Mutations in a minibinder directed at a DUF1811 family protein from Thermicanus

A strand-borne tryptophan, able both to stack against side chains and to donate a hydrogen bond, is the most distinctive residue of the site considered here on a DUF1811 family protein from Thermicanus. The binder is a helical miniprotein of 92 residues. All structures and binding effects described here are computed predictions, not measurements.

Target sequence: MQKRFSQYTKEELKEEANRLKEELTKTRAEGEHSRANVLEKRYYLALSYLKDPGEILPGVTYSILGDGRELMVEWIDGVMAWGYLYGDRSGEKVAFPIGQLAPKRTCRHH

Starting binder sequence: SVRERVARIVREVRRAGLPVSRSALDTLQVPGEIGPATAAMAAGQVLSQAARRGDPRARELLEELGRVLSSPDAPEELRRAREYVAERLRRQ

Predicted starting complex, target first:
């Protein structure tokens, strides 16, 4: 088993995140969508270990980076936030790494 | 242990390549990077989706996961996963 992100220094995490981002860009350009999805999740997990866990709060709705949807966070387990997608009527709880969550954007340019 | 039995089921789900939603699979594709409760819930989500599509192996694994998580020996950290999987089973 390879070294876990929890065992990385912050410098190692930043370097690995940069490497993952570069590999993700290349993999998307090659049309390898399944692999790109895995790389993207791994990239956001690396970012999650760089984020202060207290930045993501239960009861708050966040934007999901690279997704366009919003997550109404219910609780945190390690580096994963569990909750419900805003507007999703299935009632299915889903998880996203906290590094993929950002403060809710207001309507502006882009 | 309960953790080990859950981990075995999670590994089985990762290997199965079940044709389910991208979101559920993405959570499972990064082994060793998420906690045991999240891994169990993600596996339960994948299994539930596949079982709804009629995959009998996925139904069997979902039922086994529910039984393991409901064990008296299950650690408290897995309680949310137990509740989640039980709900998935009820919706089958």
């Amino acid at each position: 088993m390879q070294k876990r992100f929890s065992q990385y220094t912050k410098e190692e995490l930043k370097e690995e995140a940069n490497r993952l981002k570069e590999e993700l860009t290349k993999t998307r350009a090659e049309g390898e969508h399944s692999r790109a999805n895995v790389l993207e999740k791994r990239y956001y997990l690396a970012l999650s270990y760089l984020k202060d866990p207290g930045e993501i709060l239960p009861g708050v709705t966040y934007s999901i980076l690279g997704d366009g949807r919003e997550l109404m966070v219910e609780w945190i387990d390690g580096v994963m936030a569990w909750g419900y997608l805003y507007g999703d009527r299935s009632g299915e709880k889903v998880a996203f790494p906290i590094g993929q969550l950002a403060p809710k954007r207001t309507c502006r340019h882009h | 242990s309960v953790r080990e039995r859950v981990a075995r089921i999670v590994r089985e789900v990762r290997r199965a390549g079940l044709p389910v939603s991208r979101s559920a699979l993405d959570t499972l594709q990064v082994p060793g990077e998420i906690g045991p409760a999240t891994a169990a819930m993600a596996a339960g989500q994948v299994l539930s989706q596949a079982a709804r599509r009629g995959d009998p192996r996925a139904r069997e694994l979902l039922e086994e996961l529910g039984r393991v998580l409901s064990s008296p020996d299950a650690p408290e950290e897995l309680r949310r996963a137990r509740e989640y999987v039980a709900e998935r089973l009820r919706r089958q």

Each variant is made from, and compared with, the baseline, meaning the best design so far. Residues belong to the binder unless marked as the target's.

1. M41L and Y84W put a branched side chain in helix 3 and a larger aromatic ring in helix 5. The starting design has no reliable placement on the target, so neither old residue has a known partner. The pair is predicted to leave the interaction about where it was. The variant cannot be placed reliably either, and the starting design remains the baseline.

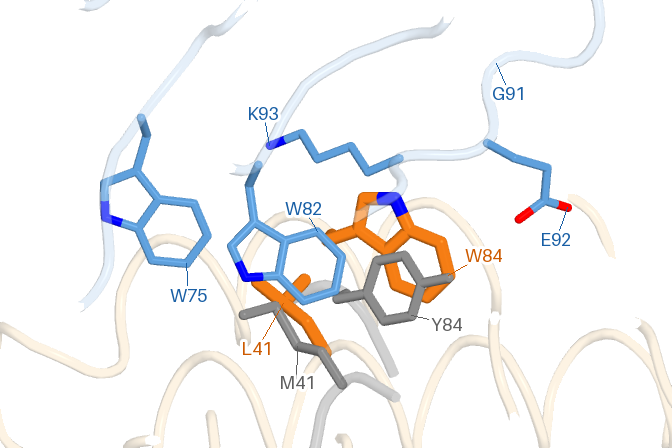
M41L and Y84W near target W75, W82 and K93, with old side chains in gray, new ones in orange and target residues in blue. These views use one predicted model apiece and draw its polar contacts as dashes; the text counts only contacts that most of the models share.

2. S23E adds an acid to helix 2, and T38N puts an amide in helix 3, again at positions without established contacts. In predicted binding, the variant is far superior, and it becomes the baseline. A defined complex appears: E23 forms a salt bridge with target R69, while N38 rests against target D77 and M80 and hydrogen-bonds to target W82 and the backbone of target D77. Polar anchors on separate helices plausibly fix the orientation, although their shares cannot be separated.

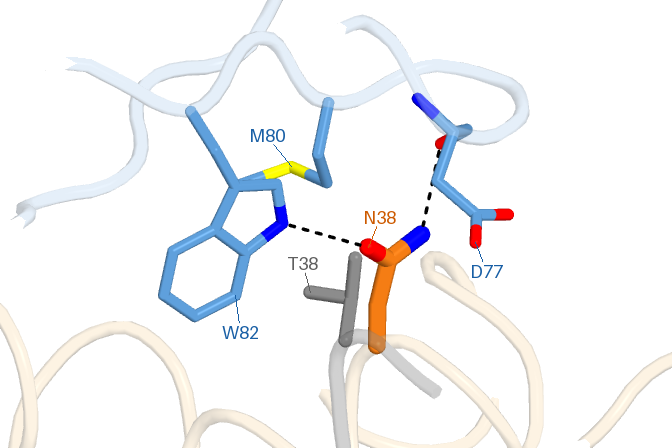
T38N beside target D77, M80 and W82.

3. N38H and M41I alter helix 3, where N38 bonds to target D77 and W82, and M41 lies against target W75, D77 and W82. Predicted binding afterward is much weaker, and both are discarded. The model no longer settles on an arrangement. A histidine ring may be too bulky for the asparagine's niche, and β-branched isoleucine may follow the tryptophan surfaces less well than flexible methionine.

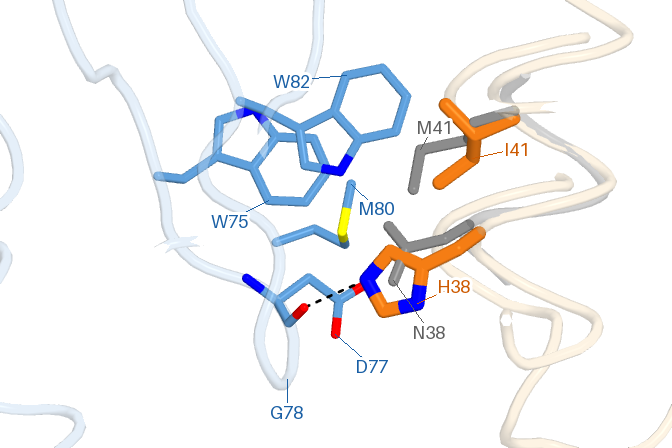
N38H and M41I with target W75, D77, M80 and W82.

4. E23F, E33I, R52S and Y84I come together. E23 pairs with target R69, R52 pairs with target E92, and Y84 leans on target W75. E33, in the loop before helix 3, forms a salt bridge with target R42, lies against target F5 and bonds to its backbone, and uses its own backbone to bond to target Y49. The set is predicted to weaken the interaction severely and is dropped. No dependable complex remains, probably because so much charge pairing is removed at once.

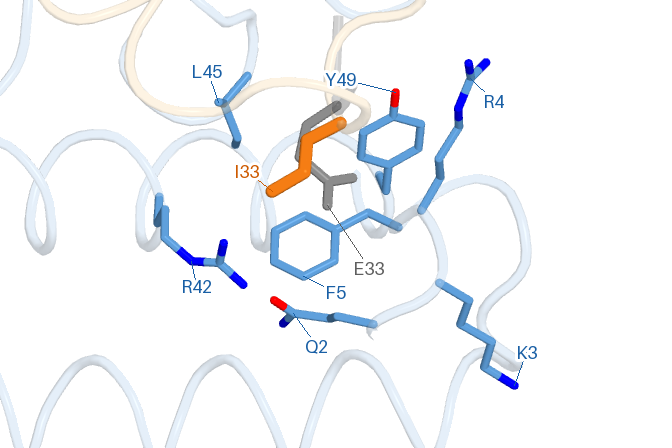
E33I among target F5, R42, L45 and Y49.

5. R52K shortens the helix 3 partner of target E92, and R80A truncates a helix 5 residue lying against target W75. The computed result is far inferior to the baseline, which stands. K52 finds no lasting partner, A80 only grazes target W75 and D77, and the unmutated R88 loses its salt bridge to target E92. Keeping the charge at 52 does not keep the contact here, and removing the long side chain at 80 may loosen helix 5 as a whole.

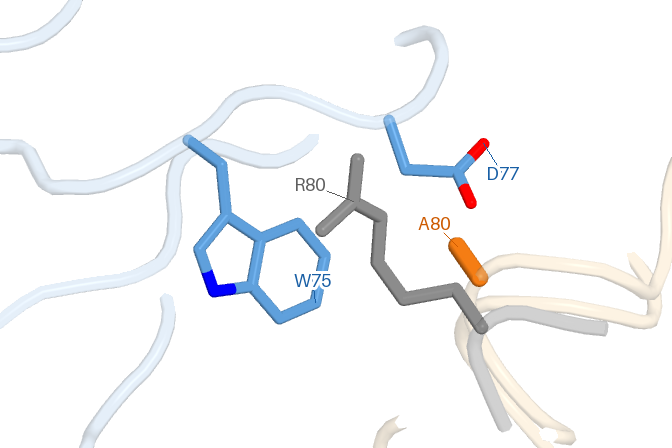
R80A next to target W75 and D77.

6. R80Y and R88Y replace the helix 5 arginines that meet target W75 and E92, respectively. Binding is expected to be much weaker, so neither is kept. The binder's position becomes uncertain. Tyrosine could in principle stack on tryptophan, but it is stiffer than arginine and cannot form a salt bridge, and either difference may matter.

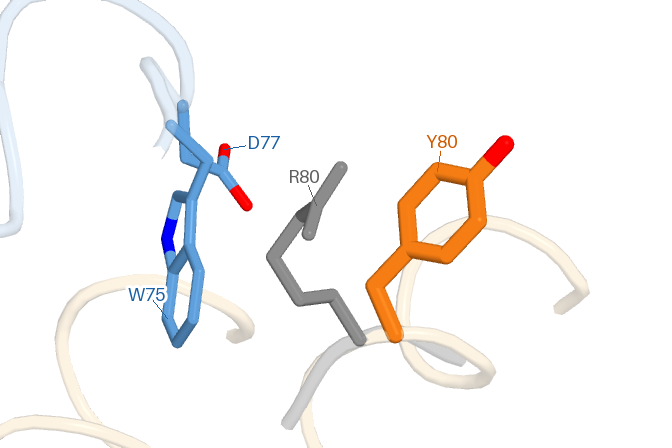
R80Y near target W75 and D77, with the variant laid onto the earlier design's pose.

7. A16L, E23S, N38T and Q45E change a helix 1 residue with no lasting target contact, the partner of target R69, the amide beside target W82, and a helix 3 glutamine bonded to the backbone of target K93. The combination greatly weakens the modelled interaction and is set aside. L16 stays clear of the target, and T38 still hydrogen-bonds to target D77 and W82. S23, however, meets target V94 without a salt bridge, and E45 brings a negative charge up to target E92. The lost attraction and added repulsion are the likeliest costs, and new hydrogen bonds from S21 and Q49 to target E92 do not offset them.

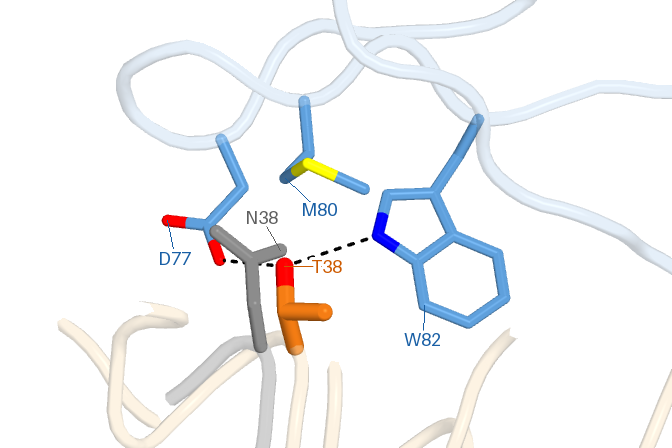
N38T beside target D77, M80 and W82.

8. Q29V, A42N, Q45L and R52L affect helices 2 and 3. Q29 lies against target V38, A42 skims target W82, Q45 bonds to the backbone of target K93, and R52 pairs with target E92. The variant is predicted to bind far less well than the baseline and is not retained. N42 fits more closely against target W82, but V29 and L52 lose touch with the target, L45 only brushes target K93 and V94, and E33 loses its bridge to target R42. Nonpolar side chains appear to be poor replacements for these long polar ones, though no single mutation can be blamed.

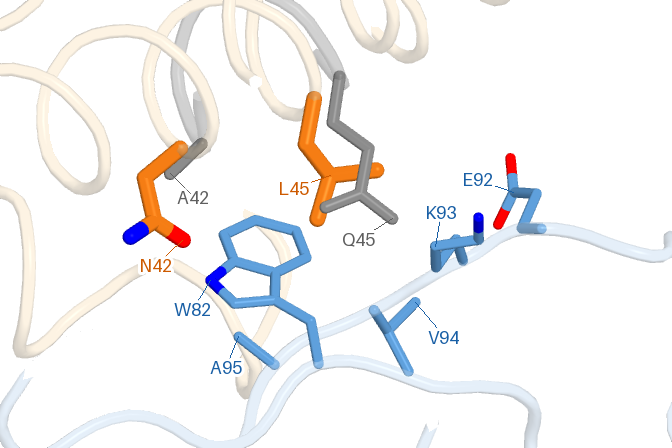
Q45L and A42N with target W82, E92, K93 and V94.

9. D26E lengthens a helix 2 acid in slight contact with target N37 and K41, while E33R reverses the charge facing target R42. Predicted binding is much weaker, and the baseline is unchanged. No reliable placement emerges. Repulsion between R33 and target R42 is a more natural explanation than the conservative change at 26.

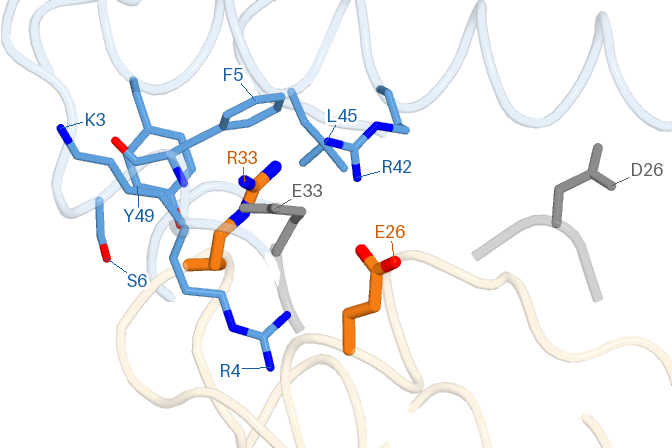
E33R and D26E, with the variant laid onto the earlier design's pose and target F5, R42, L45 and Y49 drawn.

10. V20G, in the loop before helix 2, and E76P, in helix 5, replace residues without lasting target contacts. The pair is predicted to strengthen the interaction and is carried forward. Neither new residue engages the target. Elsewhere, V30 settles against target K41, M41 leaves target W75, and R22 approaches the like-charged target R69. These contacts do not clearly explain the gain, which may come from altered backbone preferences within the binder.

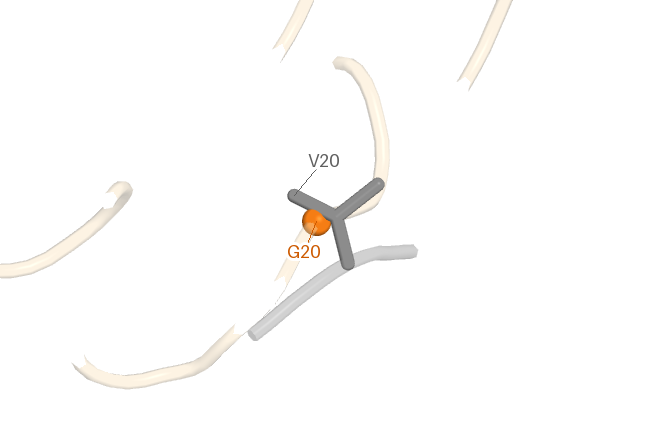
V20G, with no target residue close enough to be drawn.

11. V13I and G66V change positions in helices 1 and 4 that do not engage the target. They accompany N38T, beside target D77, M80 and W82, and Y84D, which removes a ring grazing target W75. In modelled binding the variant is superior, and it becomes the baseline. T38 hydrogen-bonds to target D77 and W82 and rests on target M80 and W82, while D84 forms a salt bridge with target K93. I13 and V66 make no lasting target contact. M41 regains target W75, and R52 loses its bridge to target E92, so that bridge seems dispensable. The polar contacts at 38 and 84 may contribute, but neither is tested alone.

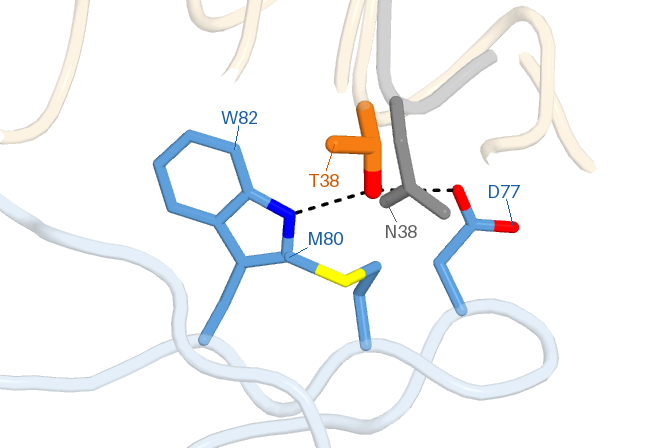
N38T with target D77, M80 and W82.

12. E33Y, Q45D, S48R and R80A are combined. E33 engages target F5, R42, L45 and Y49, and Q45 bonds to target E92 and the backbone of target K93. S48 has no lasting partner, while R80 lies against target W75, near target K93. Computed binding is much weaker, and the mutations are dropped. The complex is no longer well defined. Several contact regions are disturbed together, and D45 would probably face repulsion from target E92.

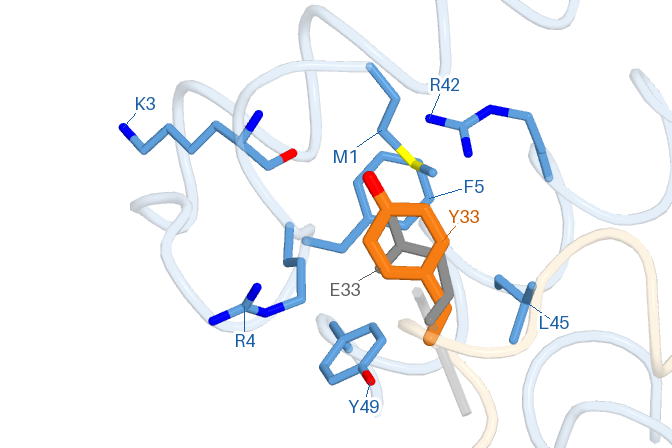
E33Y near target F5, R42, L45 and Y49, with the variant laid onto the earlier design's pose.

13. E33Y and R88K replace the salt-bridge partners of target R42 and E92. They are predicted to weaken the interaction greatly, and the baseline stands. Y33 keeps the contacts with target F5, L45 and Y49 and adds a hydrogen bond to target Q2, but it loses target R42 and the bond to the backbone of target F5. K88 hardly reaches target E92. A ring apparently reproduces the glutamate's packing without its polar role, and lysine seems to lack the reach of arginine.

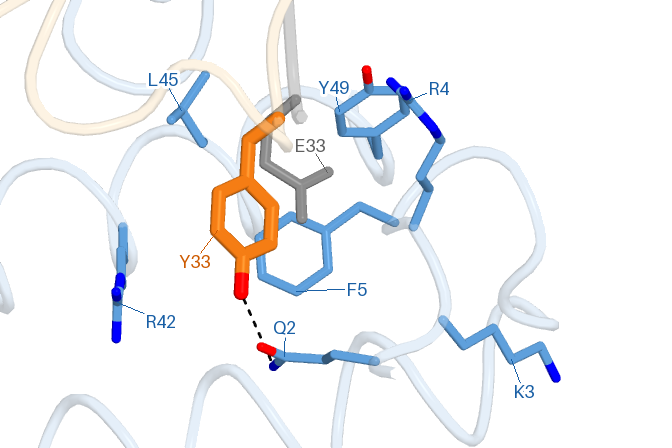
E33Y among target Q2, F5, R42, L45 and Y49.

14. G35S and P75G are both loop mutations. G35 just brushes target D77, and P75 has no lasting target contact. The variant is superior in predicted binding, and both mutations are kept. S35 hydrogen-bonds to target D77, adding to the bonds from T38, and R80 no longer sits close to the like-charged target K93. The new hydroxyl is a plausible source of the gain, although G75, still away from the target, could act by letting helix 5 adjust.

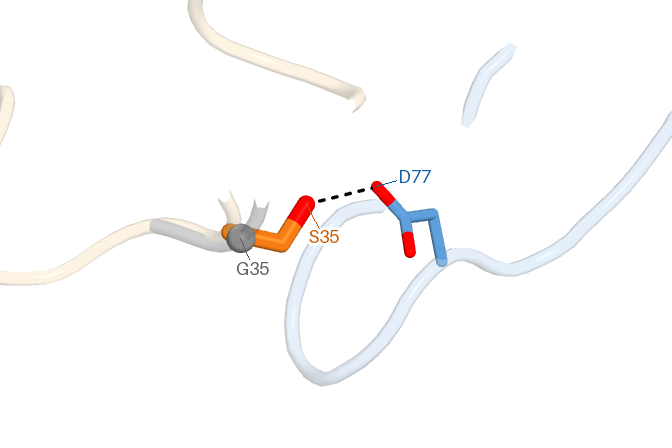
G35S beside target D77.

15. R3E reverses a helix 1 charge close to target R4, and R88V removes the arginine paired with target E92. Binding is expected to be weaker, and neither is adopted. E3 and V88 both lack lasting target contacts. Q45 also loses its bond to the backbone of target K93, and T38 leaves target M80. Relief of the repulsion at 3 and a new bridge from R80 to target E74 apparently fail to make up for these losses.

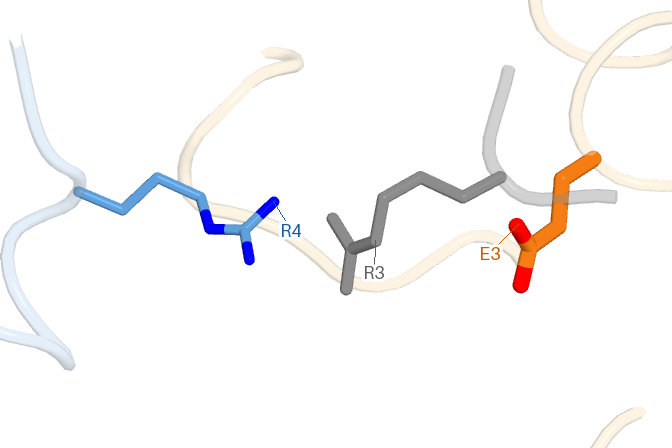
R3E near target R4.

16. R3Y replaces the arginine near target R4, and E33S shortens the acid paired with target R42. The modelled interaction weakens, so the baseline is retained. Y3 lies against target R4. S33 preserves the contacts with target F5, L45 and Y49 and hydrogen-bonds to target R42, but the salt bridge and the bond to the backbone of target F5 are gone. This partial substitute may explain why the decline is milder than in other variants mutated at 33.

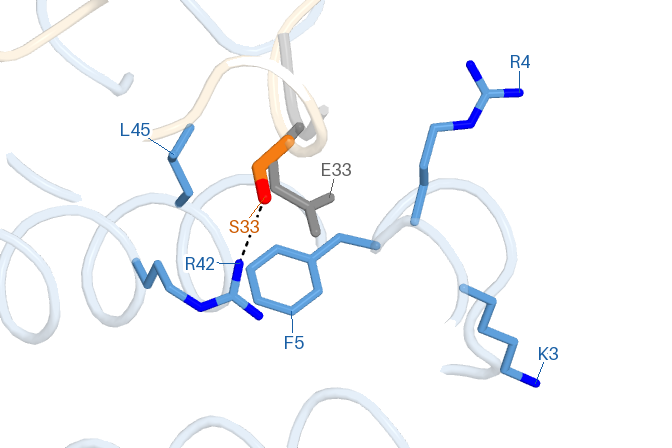
E33S with target F5, R42 and L45.

17. R22L, E23L, I34R and R88A come as a set. R22 sits near target R69, while E23 pairs with that arginine and lies against target V94 and F96. I34, in the loop, rests on target M80, and R88 pairs with target E92. The variant is predicted to be far inferior and is discarded. It has no trustworthy placement. Any benefit from removing the like charge at 22 is probably outweighed by the lost salt bridges and by a new charge against the nonpolar target M80.

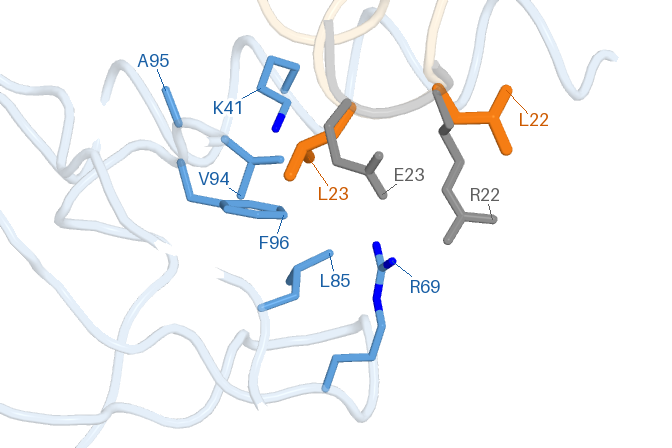
E23L and R22L near target R69, V94 and F96, with the variant laid onto the earlier design's pose.

18. E33K reverses the charge opposite target R42, and Q45L removes the amide bonded to target E92 and the backbone of target K93. Predicted binding is much weaker, and neither is kept. The model cannot locate the binder with confidence. As with arginine at 33, repulsion from target R42 is likely, and the leucine side chain offers no hydrogen bonds.

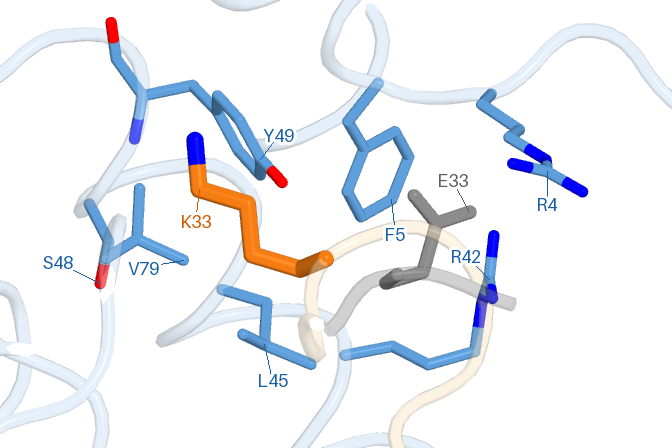
E33K among target F5, R42, L45 and Y49, with the variant laid onto the earlier design's pose.

The best design is variant 14, which has a confidently modelled interface and is predicted to bind far better than the start. It carries V13I, V20G, S23E, G35S, G66V, P75G, E76P and Y84D, with position 38 back at its original threonine.

Final binder sequence: SVRERVARIVREIRRAGLPGSREALDTLQVPGEISPATAAMAAGQVLSQAARRGDPRARELLEELVRVLSSPDAGPELRRAREDVAERLRRQ

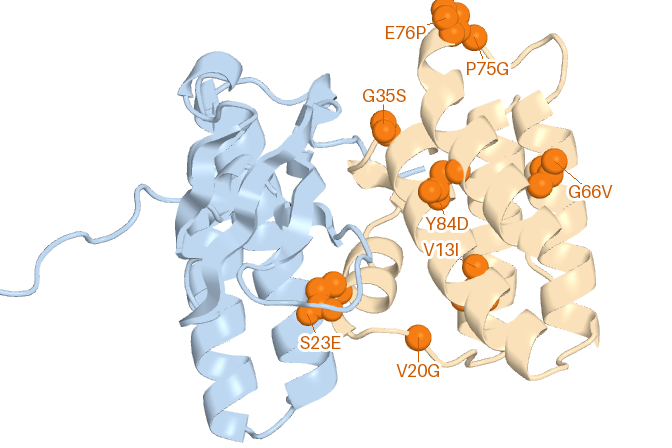
The final complex, with the target in pale blue, the binder in pale orange and side chains that differ from the start as orange spheres.

Against this target, the predictions favor a nonpolar contact surface held by well-placed polar groups, with the caveat that every variant changes several residues. Glutamates at 23 and 33 meet target R69 and R42 while also lying against nonpolar neighbors. Arginine at 88 and glutamine at 45 serve target E92, and the glutamine also bonds to the backbone of target K93. Small hydrogen-bonding side chains, serine at 35 and threonine or asparagine at 38, suit the region around target D77 and W82. Flexible M41 and R80 cover the target's tryptophans, I34 covers target M80, and Q29 and V30 meet the helix bearing target V38, K41 and L45. The bridge from D84 to target K93 is not among the final contacts and is less certain.

The predictions disfavor a positive or neutral residue at 33, loss of the acid at 23, an acid or leucine at 45, and histidine at 38. They also disfavor replacing the arginines at 80 and 88, even with lysine at 88. The like charges at 3 and 22 are tolerated, and no variant that removes them while also giving up a salt bridge is predicted to bind better.